Mutating an antibody Fv against a two-component transcriptional regulator

The target was a two-component transcriptional regulator from Pseudomonadota, possibly a single domain of it: MDTLTLDPSSHRVTVDGEALEMGPTEFRLLHFFMTHPERVYSRSQLLDRVWGRNTYVEERTVDVHILRLRKVLAPSGCDRFVQTVRGAGYRFSLQA

The starting binder was an antibody Fv: VH: QVQLVESGGGVVRPGRSLRLSCAASGFTFSYFSMNWVRQAPGKGLEWVAYINDEGDEKYYRDSVKGRFTISRDDSKNTLYLQMNSLRTEDTAVYYCARMNEIVDVSIGKYTYLDVWGLGTTVTVSS VL: DIVMTQSPLSLSVTPGEPASISCRSSQSLLHSNGHNYLDWYLQKPGHSPQLLIYLASNRFSGVPDRFSGSGSGTEYTLKISRVEAEDVGVYYCMQSLQPPLTFGQGTKLEIK

Here is the predicted structure of the unmutated complex.
């Protein structure tokens, strides 16, 4: 499995040194997940942490961006780290 | 573009208070842990305090515990250092420093101080 | 607290010649992940510090390749293969393994 790296100062995500292109929301979502691994977050928690307080974004929007993030990660296989926990939300986990 | 600018330094007598500010621009402030590092005249660098990105974890060097409080206001992109009960040995240039945290699935987490402000001078003398 | 000890504390070098600075820690900086949590900073005269090397041996972006770091455990070295006039200043090692973060005393580099 390839090494996934996120660098906030350069705003870069790489796998084995190769850059992954993603939108700003996908970057913020991945940043949150990688800095808080192994914890389950509900959609509402992700809205608060990634979109911010006082957002009028629907919870379903979280699902859209999770899918986009998984799509960007899929060629490398790193999408497996972004896990659905049925009935609870999402988790970033290194334990496949 | 990425910039940290400290302010609030000055000359005060022992026992008084000062509040330092560090204005951040050109980056997403809320992603980063922040530090204060000081340098007494003619001396080396000395770490003072740390605050994490969420603002709920703080560390201080022993000599300032109970007197100094680090805080942040992410809505203003500003880091603060409240310095109470100042002593002559607190005389120094105070730098704010951004701590980059790189996360890698194989290495884990590592950090370094990649952006430093210009410093603000605090002089405590009788 | 992890005590960081640098040697020498002062160094005078002819331009074009190499320089070497040592840093020793009072306990191992080697993490279970296999990396050494030791960084090097340079403070040029009249300026704030700048990062040179992180995790003992990695050059920060924009740092010339004449700078190199090495070492493991409790002993670390910064080398400059060919010293230039712009390299003058005070070099600090710092451990990033655990709080409180601690710096070495500094090594002043001067040109002869």
């Amino acid at each position: 499995m390839d090494t996934l790296t996120l660098d906030p100062s350069s705003h870069r995500v790489t796998v084995d040194g190769e850059a992954l292109e993603m939108g700003p929301t996908e970057f913020r979502l991945l940043h949150f997940f990688m800095t808080h691994p192994e914890r389950v977050y509900s959609r509402s928690q992700l809205l608060d942490r990634v979109w911010g307080r006082n957002t009028y974004v629907e919870e379903r929007t979280v699902d859209v961006h999770i899918l986009r993030l998984r799509k960007v990660l899929a060629p490398s296989g790193c999408d497996r780290f972004v896990q659905t926990v049925r009935g609870a939300g999402y988790r970033f986990s290194l334990q496949a | 573009q990425v910039q940290l600018v400290e302010s609030g330094g000055g000359v005060v007598r022992p026992g008084r208070s000062l509040r330092l500010s560090c204005a951040a621009s050109g980056f997403t402030f809320s992603y980063f842990s922040m530090n204060w590092v000081r340098q007494a005249p003619g001396k080396g660098l000395e770490w003072v305090a740390y605050i994490n990105d969420e603002g709920d974890e703080k560390y201080y060097r022993d000599s300032v515990k109970g007197r100094f409080t680090i805080s942040r206001d992410d809505s203003k992109n500003t880091l603060y250092l409240q310095m109470n009960s100042l002593r002559t040995e607190d005389t120094a240039v105070y730098y704010c420093a951004r701590m980059n945290e790189i996360v890698d699935v194989s290495i884990g987490k590592y950090t370094y101080l990649d952006v430093w402000g210009l410093g603000t001078t605090v002089t405590v003398s009788s | 607290d992890i005590v960081m000890t640098q040697s020498p504390l002062s160094l005078s070098v002819t331009p074009g010649e190499p320089a070497s600075i040592s840093c020793r820690s009072s306990q191992s900086l080697l993490h279970s992940n296999g990396h050494n949590y030791l960084d090097w900073y340079l403070q040029k005269p009249g300026h704030s510090p700048q990062l040179l090397i992180y995790l003992a041996s990695n050059r920060f972006s924009g740092v010339p390749d004449r700078f190199s770091g090495s070492g493991s455990g409790t002993e670390y070295t910064l080398k400059i293969s060919r010293v230039e006039a712009e390299d003058v200043g005070v070099y600090y090692c710092m451990q990033s393994l655990q709080p409180p973060l601690t710096f070495g005393q500094g090594t002043k580099l001067e040109i002869k």

Binder residues are marked HC (heavy chain) or LC (light chain), and unmarked residues belong to the target. Numbering is sequential along each chain. All structures and binding effects were computed rather than measured.

The site included an N-terminal strand, L4 to D7, followed by a loop bearing P8 and S9. Nearby lay the hydrophobic F81, F92 and L94, while helices contributed F27, R28, H31, M34 and R49.

In the starting model, CDR-H3 ran along the strand, with HC V103 and HC V105 making backbone hydrogen bonds to L6 and L4. HC Y31 and HC F32 of CDR-H1 rested on the helical surface and the loop, and HC E54 of CDR-H2 reached H36 and R49. Each mutant was made from, and compared with, the best design so far, called the parent.

HC F32I/E54P/Y112R seemed to diminish predicted affinity sharply. HC I32 still lay against P8 and S9, but HC P54 gave up the hydrogen bond to H36 and the salt bridge to R49, and HC R112 lost the tyrosine's glancing contact with D7 and S9. Removing the acid was a plausible cause, though the three effects could not be separated.

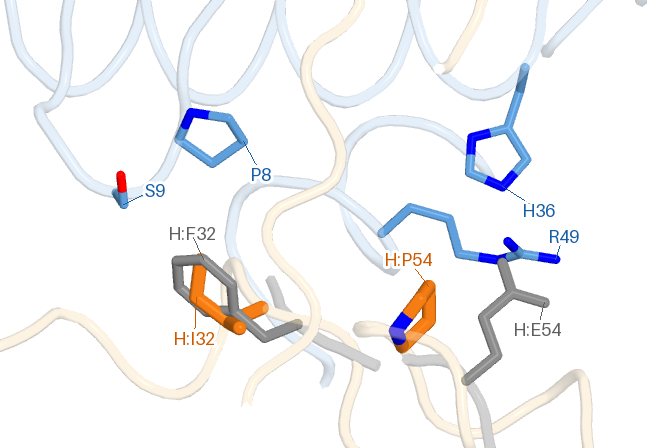
HC F32I/E54P beside P8, S9, H36 and R49, with old side chains gray, new ones orange and target residues blue. Dashes in these pictures mark polar contacts in a single prediction; a bond that most other predictions lack is treated as absent in the text.

For the binder carrying HC N100Y/V103S/V105Q, modelled association was strongly disfavored relative to the parent. HC N100 had hydrogen-bonded to D7 and S9, HC V103 had covered M34, and HC V105 had nestled among T3, L4, F81, F92 and L94. The mutant could not be placed reliably, so disruption of those contacts was only an inference.

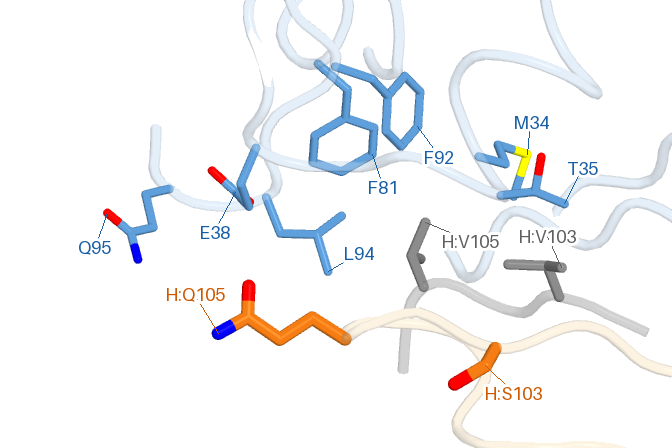
HC V103S/V105Q, overlaid on the parent's pose, near M34, F81, F92 and L94.

With HC V105T/Y112A, the interaction was predicted to be heavily disfavored, and again no dependable pose emerged. Threonine kept valine's branched shape but added a hydroxyl near hydrophobic residues, while alanine removed a ring that had only brushed D7 and S9. This mutant alone could not show which mattered.

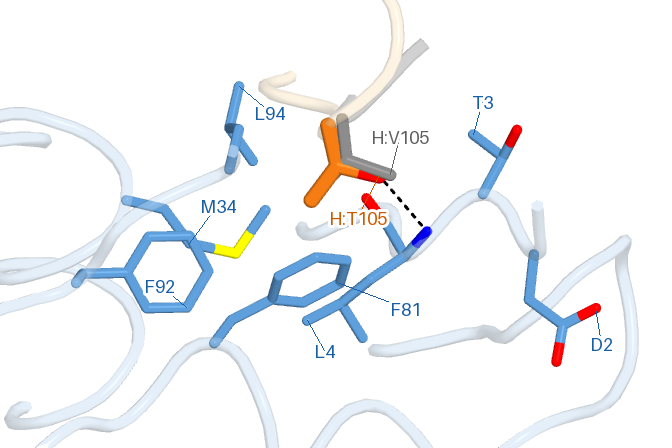
HC V105T with T3, L4, F81, F92 and L94.

When it came to HC N100L/V103Y/D104L, computed binding got much worse. The leucines could not supply the side-chain hydrogen bonds of HC N100 to D7 and S9 or of HC D104 to T5, and tyrosine added bulk near M34. With the bound geometry uncertain, these remained possible explanations.

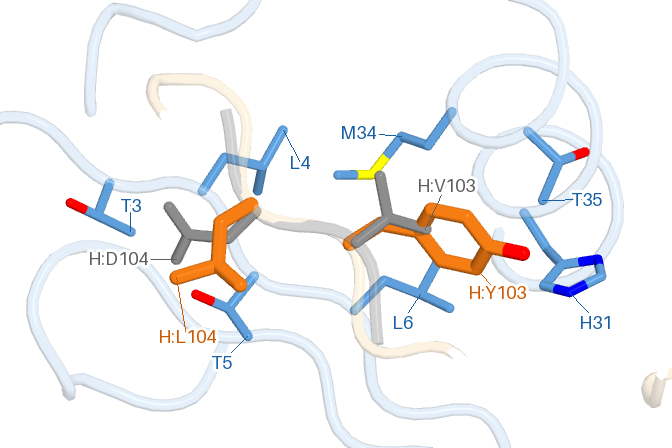
HC V103Y/D104L near T5, L6, M34 and T35.

After HC Y31F/S106R, predicted affinity was higher. HC F31 kept the packing against F27, R28 and H31, so the tyrosine hydroxyl appeared dispensable. HC R106 settled against T3, which serine had hardly reached. Either the less polar ring or the longer side chain may have helped, and this mutant became the parent.

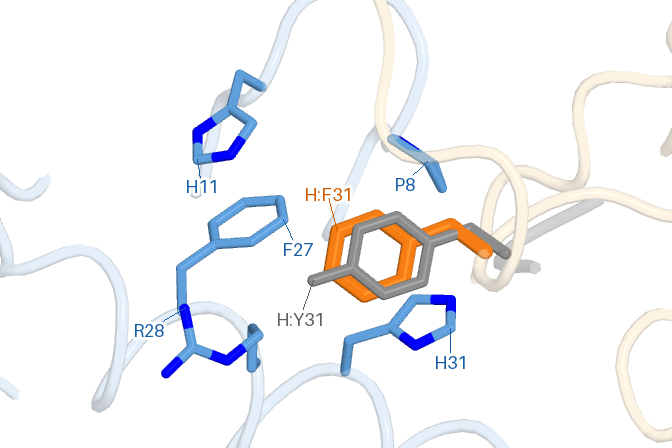
HC Y31F beside F27, R28 and H31 of the target.

HC I102L/R106L seemed to reduce affinity in the model. HC L102 touched T5 as well as the original partner D7, and HC L106 still met T3. The contacts did not explain the decline, a reminder that touching more residues need not improve a design.

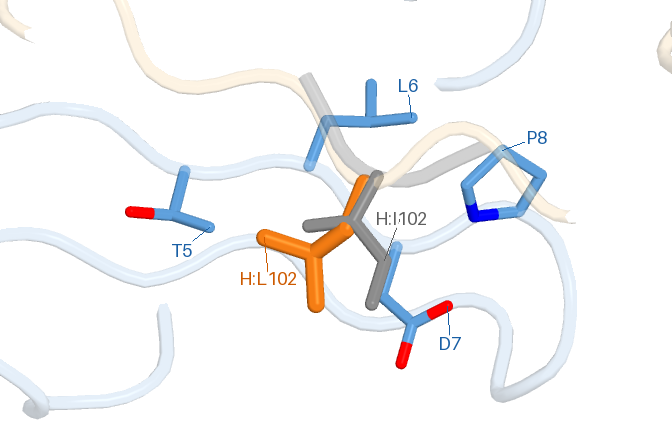
HC I102L alongside T5, L6, D7 and P8.

For the Fv carrying HC S30D/I102V, predicted association was favored over the parent. HC S30 had lacked a stable partner, whereas HC D30 formed a salt bridge with R28. The smaller HC V102 stayed against D7. The new charge pair was the likelier contributor, although it was not tested alone, and both mutations were carried forward.

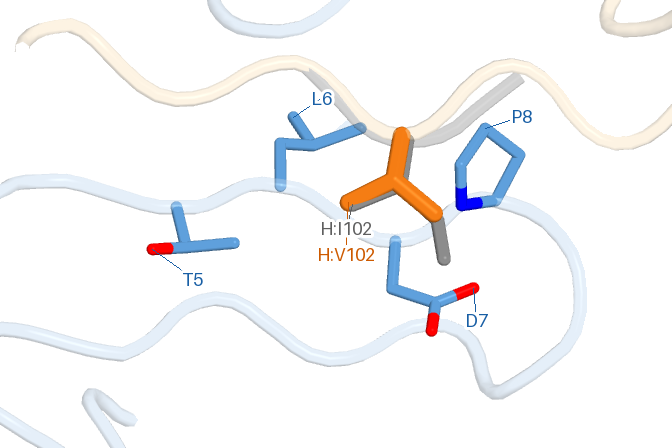
HC I102V alongside T5, L6, D7 and P8.

Under HC E54Q/D104F, the interaction was expected to be disfavored. HC Q54 packed on target F32 and H36 but reduced the R49 salt bridge to a hydrogen bond. HC F104 lay on T5 without the aspartate's hydrogen bonds to T3 and T5. Elsewhere, HC I107 gained contact with P37 and HC R106 left T3. The added packing apparently did not repay the losses.

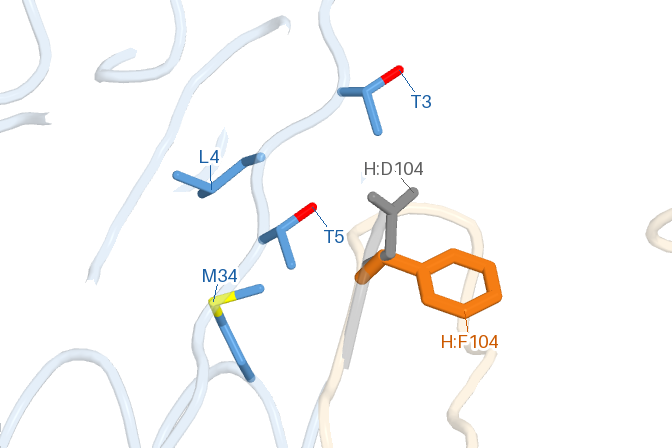
HC D104F with T3, L4, T5 and M34.

As for HC D30Y/F32A, modelled binding got worse. HC Y30 leaned on R28 but could not pair with its charge, and HC A32 no longer reached P8 and S9. HC R98 picked up a hydrogen bond and packing with S9, seemingly too little to compensate.

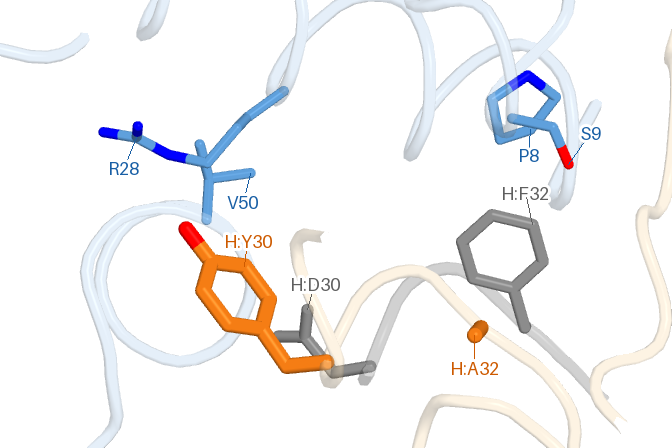
HC D30Y/F32A near P8, S9 and R28.

After HC E54D/V105T with LC H35L, computed affinity was higher, and all three mutations entered the parent. The shorter HC D54 kept the R49 salt bridge and hydrogen-bonded to H36. HC T105 preserved the backbone pairing with L4 and the packing on L4, F81, F92 and L94, dropping T3 but adding a hydrogen bond to the L4 backbone. Neither LC H35 nor LC L35 made lasting target contact.

Threonine was therefore acceptable here, which cast suspicion on HC Y112A in the earlier pairing. That tyrosine may have supported the shape of CDR-H3, although the two parents also differed.

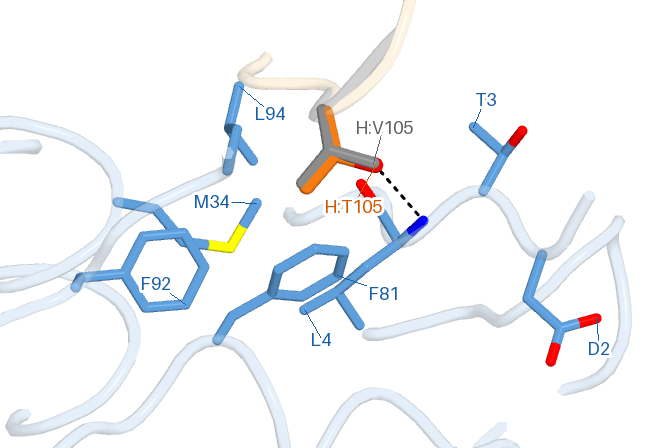
HC V105T among L4, F81, F92 and L94.

HC D54E/E101R/D104N appeared to diminish predicted affinity. HC E54 retained H36 and R49 and added a salt bridge to R39. HC R101 grazed L6 and P8, as glutamate had, and also T35, while HC N104 kept the hydrogen bond to T5. No lost contact accounted for the result.

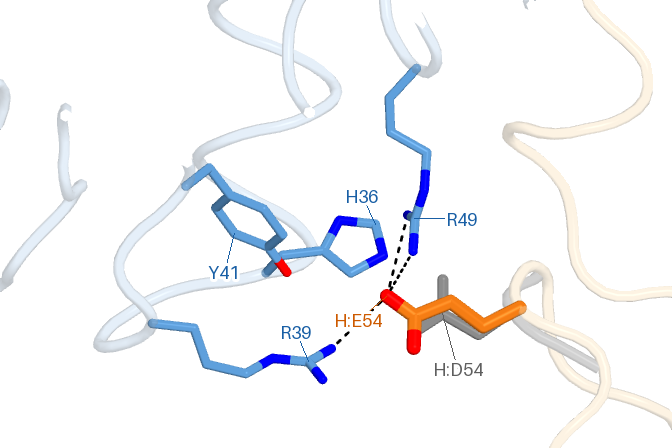
HC D54E near H36, R39 and R49, with the parent overlaid on the mutant's pose.

For the binder carrying HC D53L/D54E, modelled association was on par with the parent, which was retained. HC L53 only skimmed H31, like the aspartate before it, and HC E54 still engaged H36 and R49. Either acid thus seemed workable at HC position 54, at least beside this leucine.

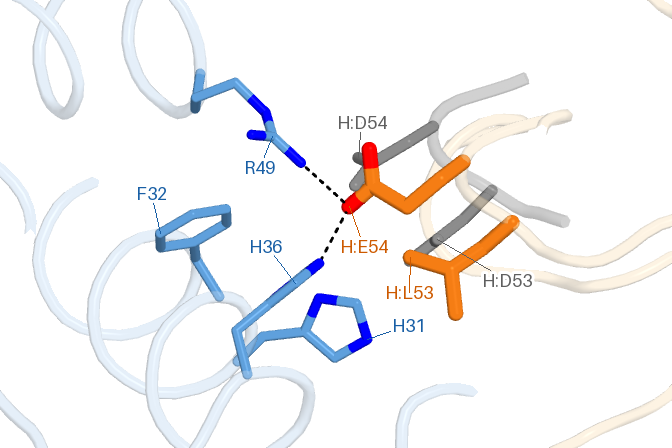
HC D53L/D54E with target H31, F32, H36 and R49.

With HC D104N/Y110F, the interaction was predicted to be essentially unaffected, and the parent stood. HC N104 maintained the hydrogen bond to T5, suggesting that this contact did not need a negative charge. Neither ring at HC position 110 engaged the target consistently.

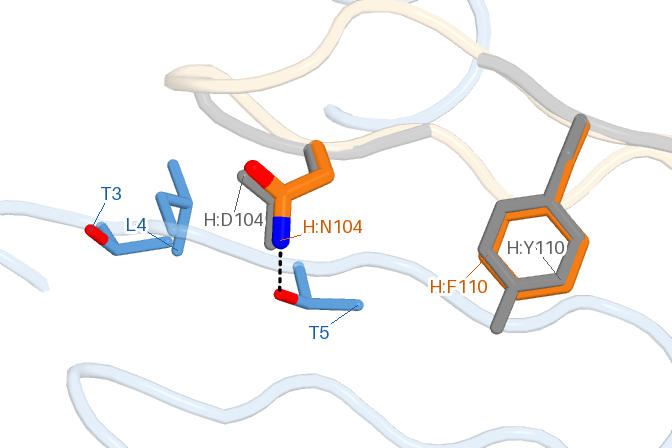
HC D104N/Y110F shown with T3, L4 and T5.

After HC D53L/E101R/D104N, expected affinity was about the same. HC L53 now packed on H31 and T35, HC R101 remained peripheral, and HC N104 held T5. HC F31 and HC D54 also gained packing on P8 and H36, respectively. Since HC E101R/D104N had fared worse alongside HC D54E, the effect of these mutations seemed to depend on their combination. None was kept.

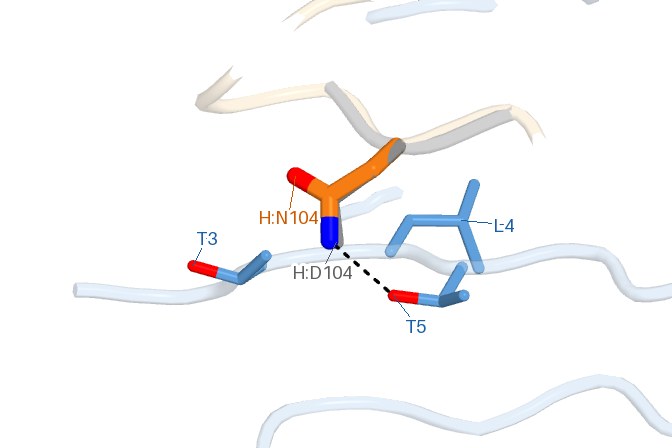
HC D104N beside T3, L4 and T5.

When it came to HC N100H/R106L, predicted binding got far worse. HC H100 still hydrogen-bonded to D7 and S9 but lost asparagine's bond to the S9 backbone and its packing on that residue, and HC V102 came away from D7. HC L106 kept contact with T3. The larger histidine probably fitted poorly, but HC R106L had appeared in another losing mutant and may have shared the blame.

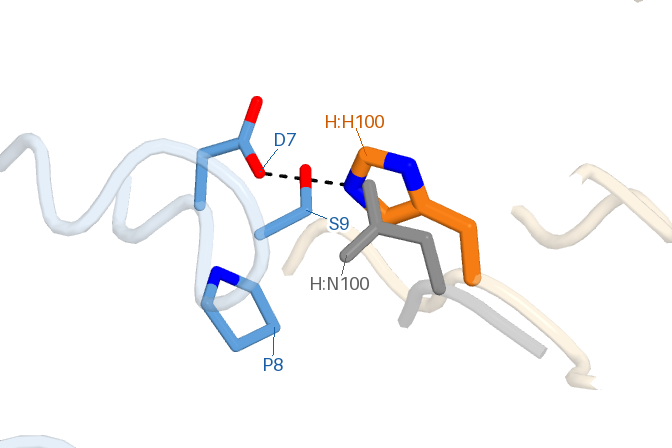
HC N100H with D7, P8 and S9.

The best design carried HC S30D/Y31F/E54D/I102V/V105T/S106R and LC H35L, and was predicted to bind far better than the start: VH: QVQLVESGGGVVRPGRSLRLSCAASGFTFDFFSMNWVRQAPGKGLEWVAYINDDGDEKYYRDSVKGRFTISRDDSKNTLYLQMNSLRTEDTAVYYCARMNEVVDTRIGKYTYLDVWGLGTTVTVSS VL: DIVMTQSPLSLSVTPGEPASISCRSSQSLLHSNGLNYLDWYLQKPGHSPQLLIYLASNRFSGVPDRFSGSGSGTEYTLKISRVEAEDVGVYYCMQSLQPPLTFGQGTKLEIK

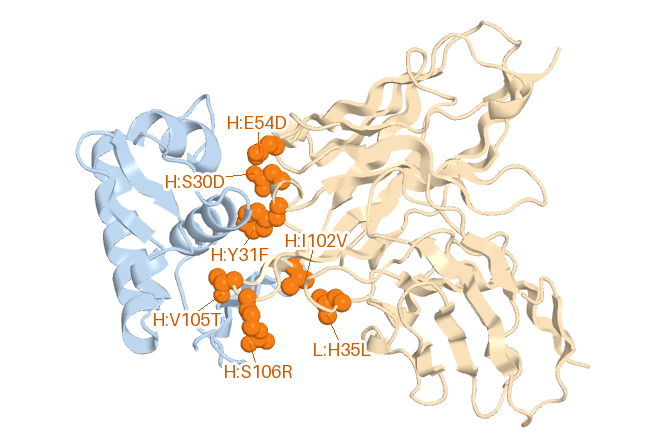
The final complex, with the target pale blue, the binder pale orange and side chains that differ from the start as orange spheres.

Overall, the predictions favored a CDR-H3 that paired with the target's N-terminal strand through the backbone of HC positions 103 and 105. Compact branched side chains suited this loop: valine at HC 102 and HC 103, and threonine at HC 105, where it combined hydrophobic packing with a hydrogen bond. The preferred designs also kept asparagine at HC 100 for D7 and S9, a small hydrogen-bonding residue at HC 104 for T5, and arginine at HC 106 against T3. Around that loop, they placed acids at HC 30 and HC 54, opposite R28 and R49, and phenylalanines at HC 31 and HC 32, over the helix and the P8 loop.

The predictions argued against neutralizing those acids, replacing HC N100, making HC 104 or HC 106 hydrophobic, or removing the rings of HC F32 and HC Y112. Because every mutant combined several mutations, each of these preferences was inferred from combinations.